User: What chemical problem does this site pose for a nanobody? The target is an antitoxin Xre/MbcA/ParS toxin-binding domain-containing protein from Castellaniella.

Target sequence: MNEYMALESVDIIDVVRMGVPALAIDDLARGMGVPSARLITWMGWPVAAIERKIRARSALSKAAGGQVFLLIQLISQIQQMVNESGNPDGFDAAAWLGNWLTELNPALGCVSPGEYMDTAAGFSLLSDTLARMQSGAYV

Starting nanobody: QVQLVESGGGLVQSGDSLRLSCTASGRVSSISYIGWYRQAPGKRRELVADISSGGSTYYADSVKGRFTISRDNTKDTVYLQMNSLKPEDTAVYYCNALVRFSLLQYWGKGTQVTVSS

A model of the two together, with the target as the first chain:
Amino acid sequence: MNEYMALESVDIIDVVRMGVPALAIDDLARGMGVPSARLITWMGWPVAAIERKIRARSALSKAAGGQVFLLIQLISQIQQMVNESGNPDGFDAAAWLGNWLTELNPALGCVSPGEYMDTAAGFSLLSDTLARMQSGAYV
Amino acid sequence: QVQLVESGGGLVQSGDSLRLSCTASGRVSSISYIGWYRQAPGKRRELVADISSGGSTYYADSVKGRFTISRDNTKDTVYLQMNSLKPEDTAVYYCNALVRFSLLQYWGKGTQVTVSS
Repeated sequence: MNEYMALESVDIIDVVRMGVPALAIDDLARGMGVPSARLITWMGWPVAAIERKIRARSALSKAAGGQVFLLIQLISQIQQMVNESGNPDGFDAAAWLGNWLTELNPALGCVSPGEYMDTAAGFSLLSDTLARMQSGAYV
Repeated sequence: QVQLVESGGGLVQSGDSLRLSCTASGRVSSISYIGWYRQAPGKRRELVADISSGGSTYYADSVKGRFTISRDNTKDTVYLQMNSLKPEDTAVYYCNALVRFSLLQYWGKGTQVTVSS
């Protein structure tokens, strides 16, 4: 299940109206190949509180939902980069990102990129870093 | 786009069993969770059970031990086996699917389950 979906403006309205399900955290963590607790910690959230929301099948707060949307946009960016640069067959953008977020990155001062996912500015830094990596090569 | 069609509802007596089916069509490979909610008249819709694409199951406390959710991937169908039914299980039961990465949910039209005492 490596299918990737881009959100359109209508889909965004629907997500805002329904609230982002906390289950999306488990779904993203599984797709990225990282433990759910790791992803929750990277996003700057209390692990126990989010795990309770997941068990209860409840929605995330608006702020937490917005961070989930930023993460999905980052996955989208990576998929788009591979689509534009070469052969997307068999490429798993979510799994690639999970690995990339974990490894120390010299361009970021040798910290794991996952440490930047707790703020919108951090997501912008990650997006810019990925964009700079695109020069004529597969990611 | 995902479409969900429920079947198997009806009128039964307290203590009886009933099996609901939900058949998914469209982009079914994108479904990350599929399951059942129910809504009694004048009450809020509540989660009954769901199953993930990886096979993990969840049950509301009110149905644990009595209801079993299962999936047949060859038919894109999810089943809810409801045993030891009680009058308080009377509700419209809705199939629900969460689509991966788009964060969208899809709902069936619902099937009525009525349990007489």

Advisor: A binder must cover greasy side chains while accommodating charged ones. The target offers hydrophobic Val20, Leu23, Leu28 and Ile72, acidic Glu3 and Asp27, and basic Arg30 and Arg57. All structures and outcomes here are computed predictions, unverified by measurement. Numbering is sequential along each chain, rather than by an antibody scheme. Swaps are always in the binder, and each trial is compared with the best design so far, the parent sequence.

User: In CDR2, Gly54 has no steady contact, while Tyr58 lies against target Arg57 and hydrogen-bonds to the target's Arg55 backbone. Describe the change in predicted affinity from Gly54 to Tyr with Tyr58 to Lys.

Advisor: Predicted affinity rises, and both swaps enter the parent sequence. Tyr54 rests on target Arg30, Lys58 keeps the Arg57 contact without the hydrogen bond, and binder Leu103 reaches target Phe69. An aromatic ring suits arginine's flat charged group, which may explain the gain, though neither swap is isolated.

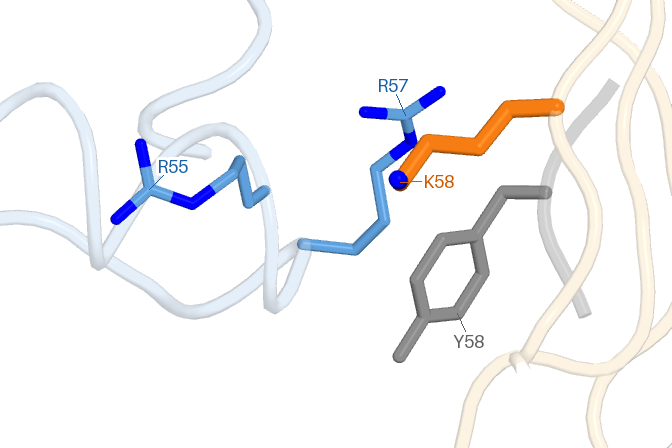
Tyr58 to Lys beside target Arg55 and Arg57, with the old side chain gray, the new one orange and target residues blue. Here and below, any dashes link polar atoms that lie close in one sampled model; the description keeps to bonds found in a majority of the models.

User: In CDR3, Phe101 touches target Asp27 and Leu28, its backbone bonding to Asp27, and Ser102 grazes target Ala24. If I introduce Phe101 to Tyr and Ser102 to Gly, does predicted binding go down?

Advisor: No, it goes up, and both are carried forward. Tyr101 keeps the backbone bond and nestles among target Met1, Tyr4, Leu28, Ile72 and Ala94. Binder Arg100, Gly102 and Leu103 form backbone hydrogen bonds to target Tyr4, though the Phe69 contact goes. Together the swaps seem to engage the target's N-terminal stretch.

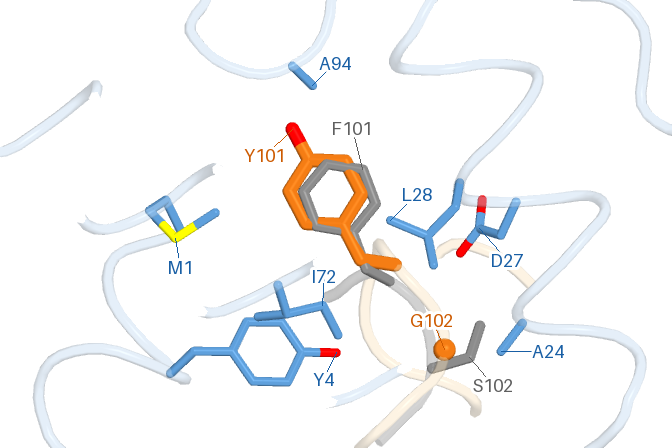
Phe101 to Tyr and Ser102 to Gly near target Tyr4, Asp27 and Leu28.

User: Lys58 touches target Arg55 and Arg57. In CDR3, Leu104 covers target Glu3, Tyr4 and Leu7, with a backbone bond to Tyr4, and Gln105 meets target Pro21. Choose a predicted label, beneficial, detrimental or neutral, for Lys58 to Glu, Leu104 to His and Gln105 to Arg.

Advisor: Strongly detrimental, so the parent sequence stays. Glu58 retains only Arg57, His104 has no steady partner, and Arg105 skims Pro21 and Arg57. A looser hold on the target's N-terminus may contribute.

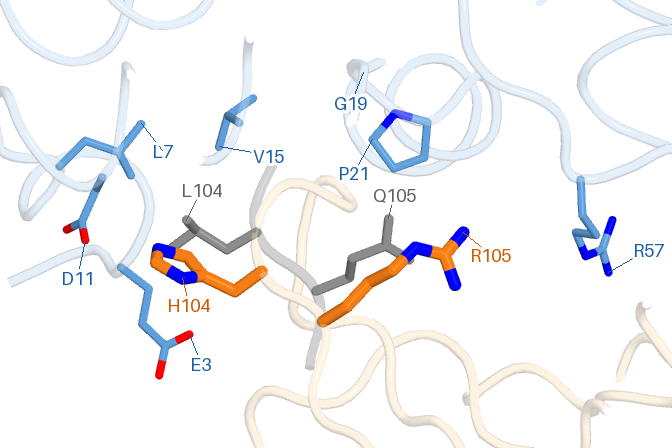
Leu104 to His and Gln105 to Arg near target Glu3, Leu7 and Pro21.

User: In CDR1, Arg27 contacts target Glu3 and Ser30 brushes it, while Leu104 covers target Glu3, Tyr4 and Leu7. What happens to predicted affinity with Arg27 to Asn, Ser30 to Tyr and Leu104 to Tyr?

Advisor: It falls sharply, and none is kept. The binder shifts: Asn27 loses contact, Tyr30 meets Glu3, and Tyr104 moves onto target Leu7, Asp11 and Val15. These contacts apparently fail to replace the hold around Tyr4.

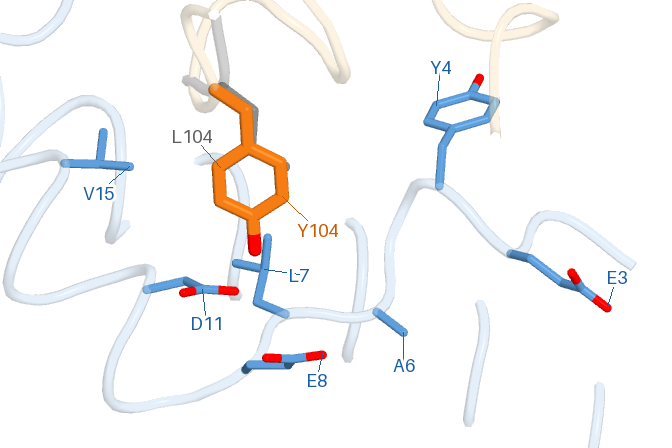
Leu104 to Tyr near target Tyr4, Leu7, Asp11 and Val15.

User: Lys58 sits against target Arg55 and Arg57, and Gln105 against target Pro21. With just Lys58 to Glu and Gln105 to Arg, does predicted binding drop?

Advisor: Yes, steeply, so both are dropped. Glu58 touches Arg57 without forming the salt bridge their charges suggest, and Arg105 only grazes the target. Binder Leu103 loses its bond to target Tyr4. The contacts don't establish which swap is responsible.

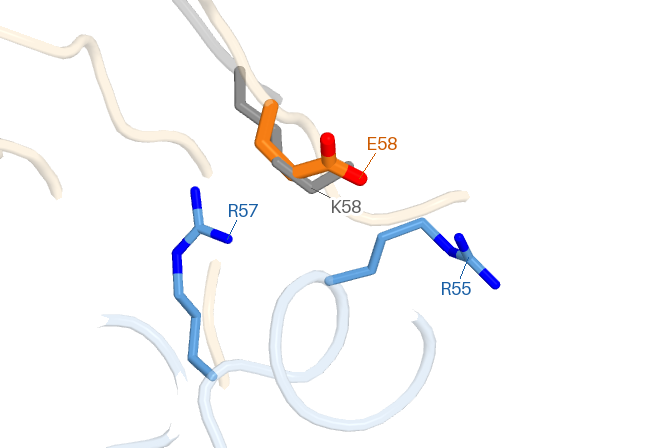
Lys58 to Glu beside target Arg55 and Arg57.

User: Asp50 in CDR2 forms a salt bridge with target Arg57, Leu98 in CDR3 covers target Pro21 and Leu23, and Tyr101 sits by target Tyr4, Leu28 and Ile72. Which predicted label fits Asp50 to Thr, Leu98 to Met and Tyr101 to Thr?

Advisor: Strongly detrimental, and none is retained. No reliable bound arrangement emerges. Threonine can supply neither aspartate's charge nor tyrosine's broad ring, so either loss could matter.

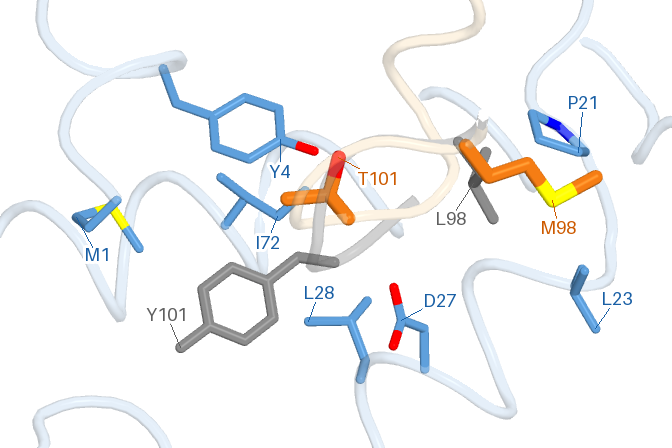
Tyr101 to Thr and Leu98 to Met, laid onto the parent's pose near target Tyr4, Leu23 and Leu28.

User: Tyr54 lies on target Arg30 and hydrogen-bonds to it. Leu103 touches target Tyr4, Val15, Val20 and Ile72, its backbone bonding to Tyr4. Describe the predicted effect of Tyr54 to Met with Leu103 to Pro.

Advisor: Predicted affinity falls, and the parent sequence stands. Met54 finds no steady partner. Pro103 keeps the hydrophobic contacts and adds target Phe69, but the backbone bonds from binder positions 103 and 104 to Tyr4 disappear. Proline's missing amide hydrogen may contribute, as may losing the ring on Arg30.

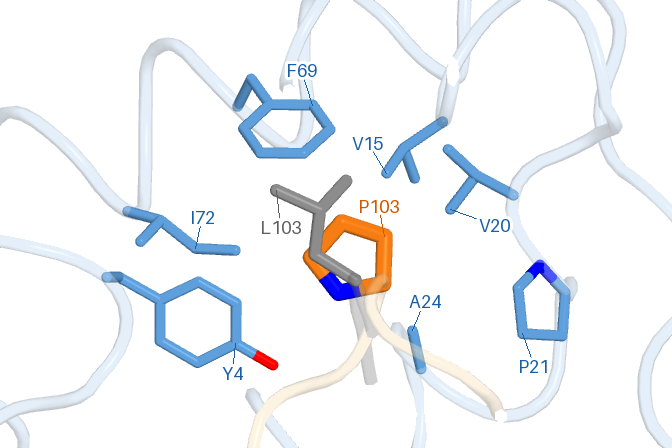
Leu103 to Pro among target Tyr4, Val20, Phe69 and Ile72.

User: Leu104 lies along target Glu3, Tyr4 and Leu7, and Gln105 on target Pro21. If I introduce only Leu104 to His and Gln105 to Arg, does predicted binding go down?

Advisor: Yes, by a lot, and the pair is set aside. His104 merely brushes Leu7, and Arg105 brushes Pro21. Binder Tyr101 gains a hydrogen bond to Tyr4, but binder Arg27 and Val99 leave Glu3. In this loop, the more polar histidine seems unable to replace leucine's packing.

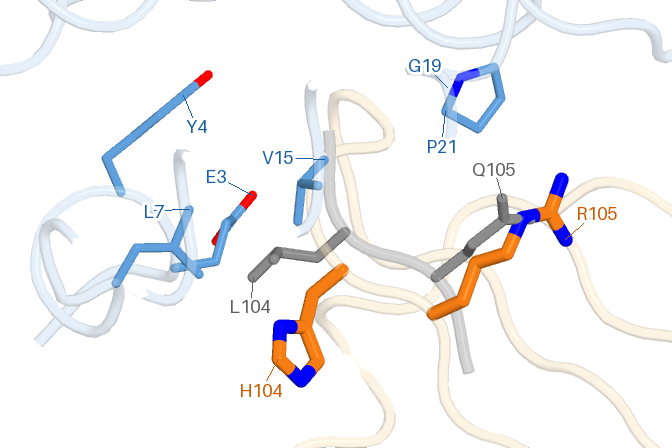
Leu104 to His and Gln105 to Arg near target Tyr4, Leu7 and Pro21.

User: Tyr54 engages target Arg30, and Tyr101 contacts target Met1, Tyr4, Leu28, Ile72 and Ala94. Choose a predicted label for Tyr54 to Gly with Tyr101 to Phe.

Advisor: Strongly detrimental, so both tyrosines stay. Gly54 has no steady contact, and Phe101 lets go of Met1 and Ile72. Binder Arg100 gains a salt bridge with target Glu3, but it and Leu103 lose their backbone bonds to Tyr4. At least one tyrosine appears important.

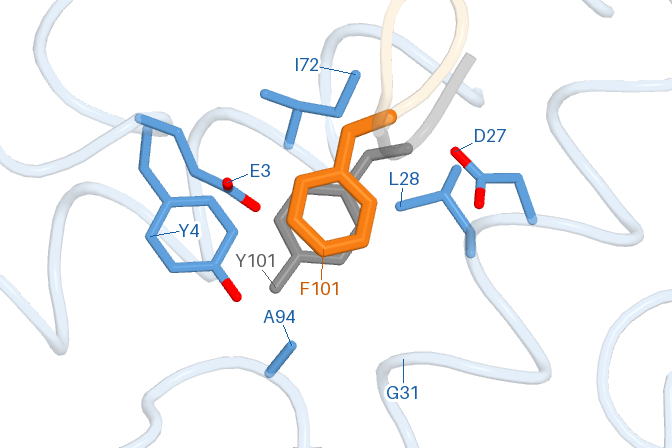
Tyr101 to Phe near target Tyr4, Leu28 and Ile72.

User: From those same contacts, around target Arg30 and Leu28, how does predicted affinity change with Tyr54 to Asp and Tyr101 to Ser?

Advisor: It falls sharply, and neither is kept. The complex has no dependable predicted structure. Aspartate could in principle pair with Arg30, but these small polar residues probably surrender too much packing surface.

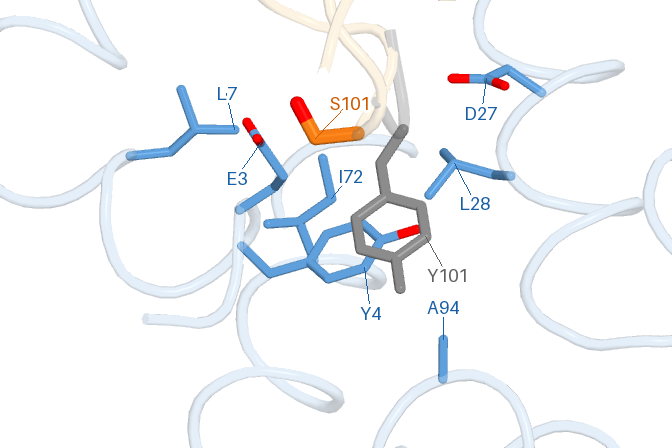
Tyr101 to Ser near target Tyr4, Leu28 and Ile72.

User: Gly102 and Leu104 make backbone bonds to target Tyr4, Leu104 also covers target Glu3 and Leu7, and Gln105 touches target Pro21. With Gly102 to Ser, Leu104 to His and Gln105 to Arg, does predicted binding drop?

Advisor: No, it goes up, and all three join the parent sequence. The binder repositions. Ser102 grazes Leu7, His104 has no steady contact, and Arg105 rests on Pro21. Contacts with Glu3 loosen, while binder Arg100 meets target Asp27 and Leu103 regains target Phe69.

The same His104 and Arg105 fare much worse with Gly102, so serine makes the difference in this setting. Since it hardly touches the target, it may act through loop shape.

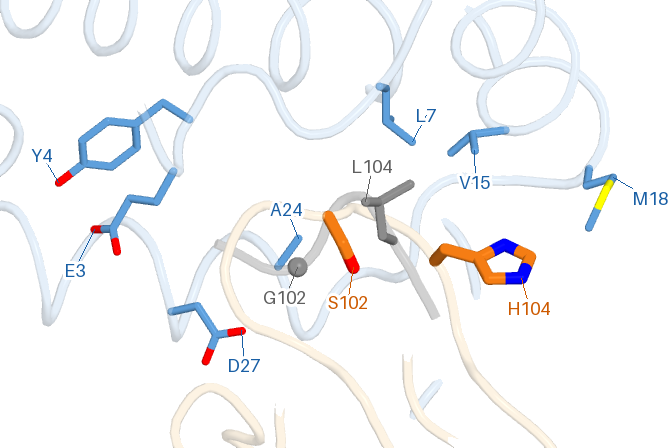
Leu104 to His and Gly102 to Ser near target Tyr4, Leu7 and Asp27.

User: Tyr33 in CDR1 now touches target Leu23 and Arg57 and hydrogen-bonds to target Asp26. Leu103 sits among target Val20, Phe69 and Ile72. Which predicted label fits Tyr33 to Lys with Leu103 to Tyr?

Advisor: Strongly detrimental, leaving the parent sequence unchanged. No convincing complex is predicted. Lysine may cover Leu23 poorly, and tyrosine may be too bulky or polar for leucine's place.

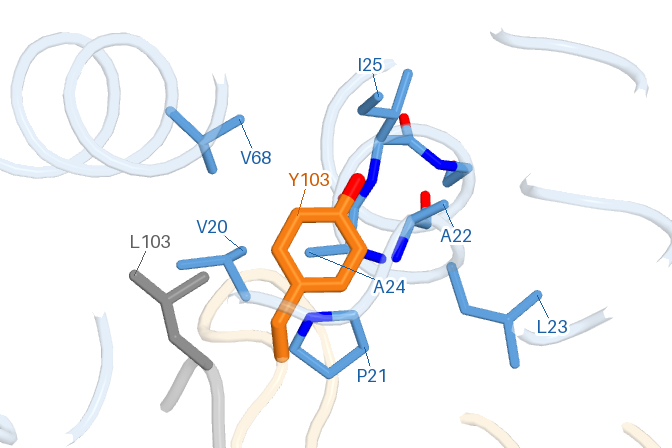
Leu103 to Tyr, laid onto the parent's pose near target Val20, Pro21 and Val68.

User: Ser102 skims target Leu7, and Leu103 contacts target Val20, Phe69 and Ile72. Describe the predicted change from Ser102 to Phe with Leu103 to Trp.

Advisor: Predicted affinity falls steeply, and both are discarded. The binder finds no trustworthy placement. These residues are hydrophobic, but adjacent large rings may crowd the site or distort the loop.

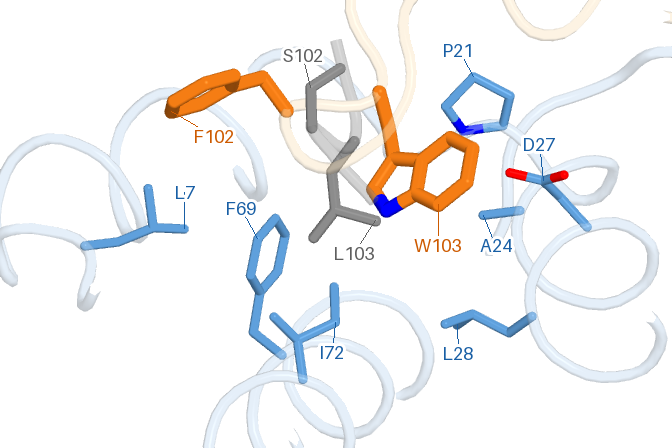
Leu103 to Trp and Ser102 to Phe near target Leu7, Phe69 and Ile72.

User: Asp50 pairs with target Arg57, Lys58 lies against that arginine, and Leu103 occupies the target's Val20 patch. If I introduce Asp50 to Pro, Lys58 to Gly and Leu103 to Tyr, does predicted binding go down?

Advisor: Yes, greatly, and none carries forward. The binding geometry is left uncertain. Plausible causes include losing the salt bridge, proline disturbing the binder's strand, and crowding at position 103.

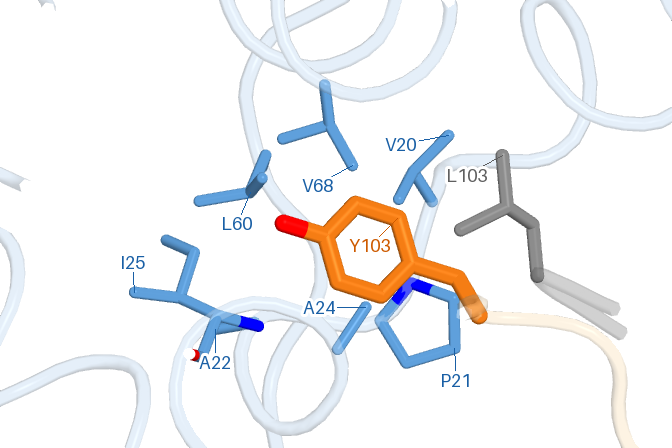
Leu103 to Tyr, laid onto the parent's pose near target Val20, Ile25 and Val68.

User: Arg27 grazes target Glu3 and Ala6. Tyr54 rests on target Arg30 and hydrogen-bonds to target Asp27, which Arg100 also touches. Choose a predicted label for Arg27 to Tyr, Tyr54 to Lys and Arg100 to Tyr.

Advisor: Strongly detrimental, so the parent sequence remains. The binder moves, with Tyr27 reaching target Met1 and Asn2, Lys54 forming a salt bridge with target Asp26, and Tyr100 covering target Ala24, Asp27 and Leu28. Binder Leu98 leaves target Leu23, Tyr101 leaves Leu28, and Tyr33 loses its Asp26 bond. The new contacts seem to displace more useful ones.

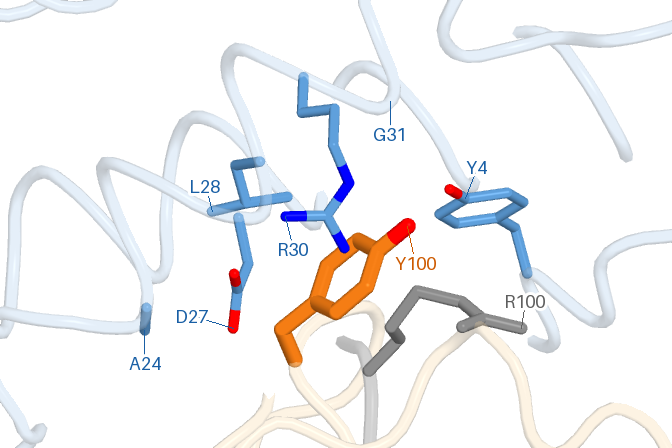
Arg100 to Tyr near target Ala24, Asp27 and Leu28.

User: Tyr54 engages target Asp27 and Arg30, and Tyr101 touches target Tyr4 and Leu28. What happens to predicted affinity with Tyr54 to Asp and Tyr101 to Leu?

Advisor: It drops sharply, and neither is adopted. In a shifted pose, Asp54 has no steady partner and Leu101 holds only Tyr4. Lost ring packing may be the cause, perhaps with repulsion from target Asp27.

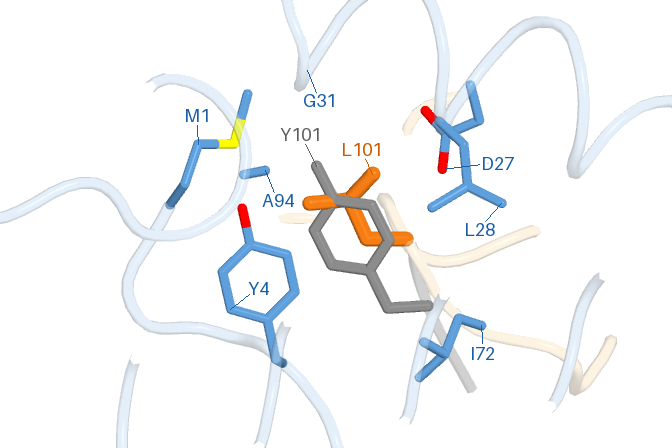
Tyr101 to Leu near target Tyr4, Asp27 and Leu28.

User: Arg100 lies against target Asp27, and Tyr101 against target Tyr4 and Leu28. With Arg100 to Lys and Tyr101 to Leu, does predicted binding go down?

Advisor: Yes, substantially, so both are dropped. Lys100 only skims target Glu3 and Asp27, while Leu101 keeps tyrosine's partners and adds target Ile72. Charge and hydrophobic contact alone appear insufficient, so side-chain shape may matter.

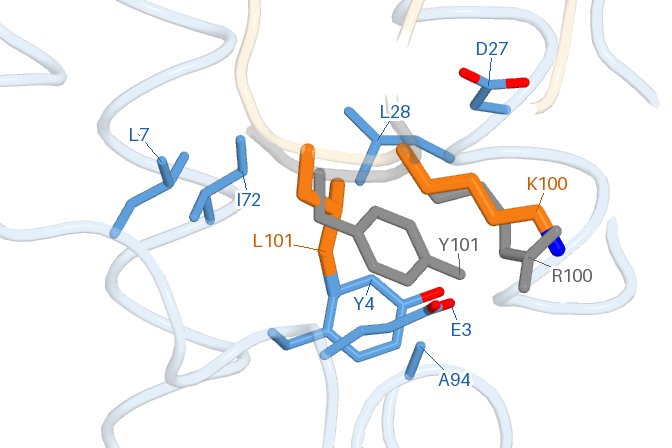
Tyr101 to Leu and Arg100 to Lys near target Tyr4, Asp27 and Leu28.

User: Arg27 brushes target Glu3 and Ala6, Arg100 meets target Asp27, and Tyr101 meets target Tyr4 and Leu28. Which predicted label fits Arg27 to Leu, Arg100 to Lys and Tyr101 to Met?

Advisor: Strongly detrimental, and none is kept. Leu27 makes no steady contact, Lys100 grazes Asp27, and Met101 touches target Tyr4, Leu28 and Ile72. Again, flexible chains may substitute poorly for flat groups, though no swap is isolated.

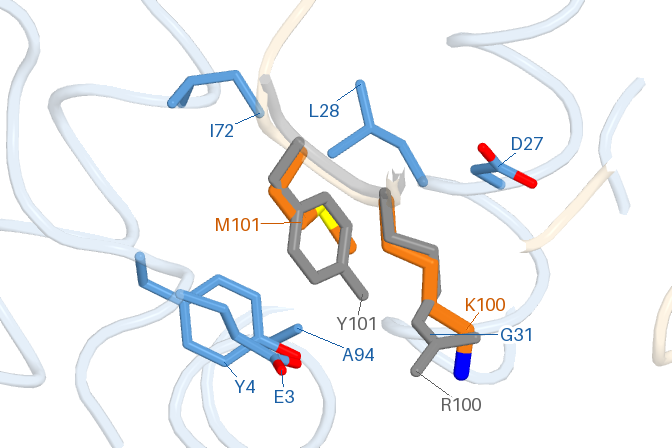
Tyr101 to Met and Arg100 to Lys near target Tyr4, Asp27 and Leu28.

User: Which design is best overall?

Advisor: The one carrying Tyr54, Lys58, Tyr101, His104 and Arg105, with Ser102 restored. Its predicted binding is far better than the starting design's, and its interface is modelled with confidence.

Final nanobody: QVQLVESGGGLVQSGDSLRLSCTASGRVSSISYIGWYRQAPGKRRELVADISSYGSTKYADSVKGRFTISRDNTKDTVYLQMNSLKPEDTAVYYCNALVRYSLHRYWGKGTQVTVSS

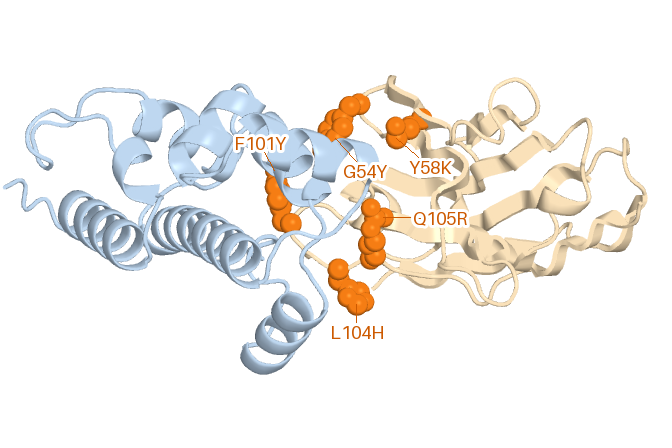
The whole final complex, with the target pale blue, the binder pale orange and side chains that differ from the start as orange spheres.

User: What does this target want from a binder?

Advisor: The predictions favor fitted hydrophobic contacts bordered by polar ones. In CDR3, that means leucine at 103 against target Val20, Phe69 and Ile72, tyrosine at 101 against target Tyr4 and Leu28, leucine at 98 on target Leu23, and arginine at 100 by target Asp27. Serine at 102 is favored when His104 and Arg105 are present.

Elsewhere, they favor tyrosine at 54 for target Asp27 and Arg30, and tyrosine at 33 for target Leu23 and Asp26. Binder Ser32 hydrogen-bonds to Asp27, and Asp50 pairs with target Arg57, flanked by binder Leu47 and Lys58.

The predictions disfavor large rings at 103, replacing the tyrosines at 54 and 101, removing Asp50, and adding acids at 54 or 58 merely because a target arginine is near. These swaps all come in combinations, so each individual preference remains an inference.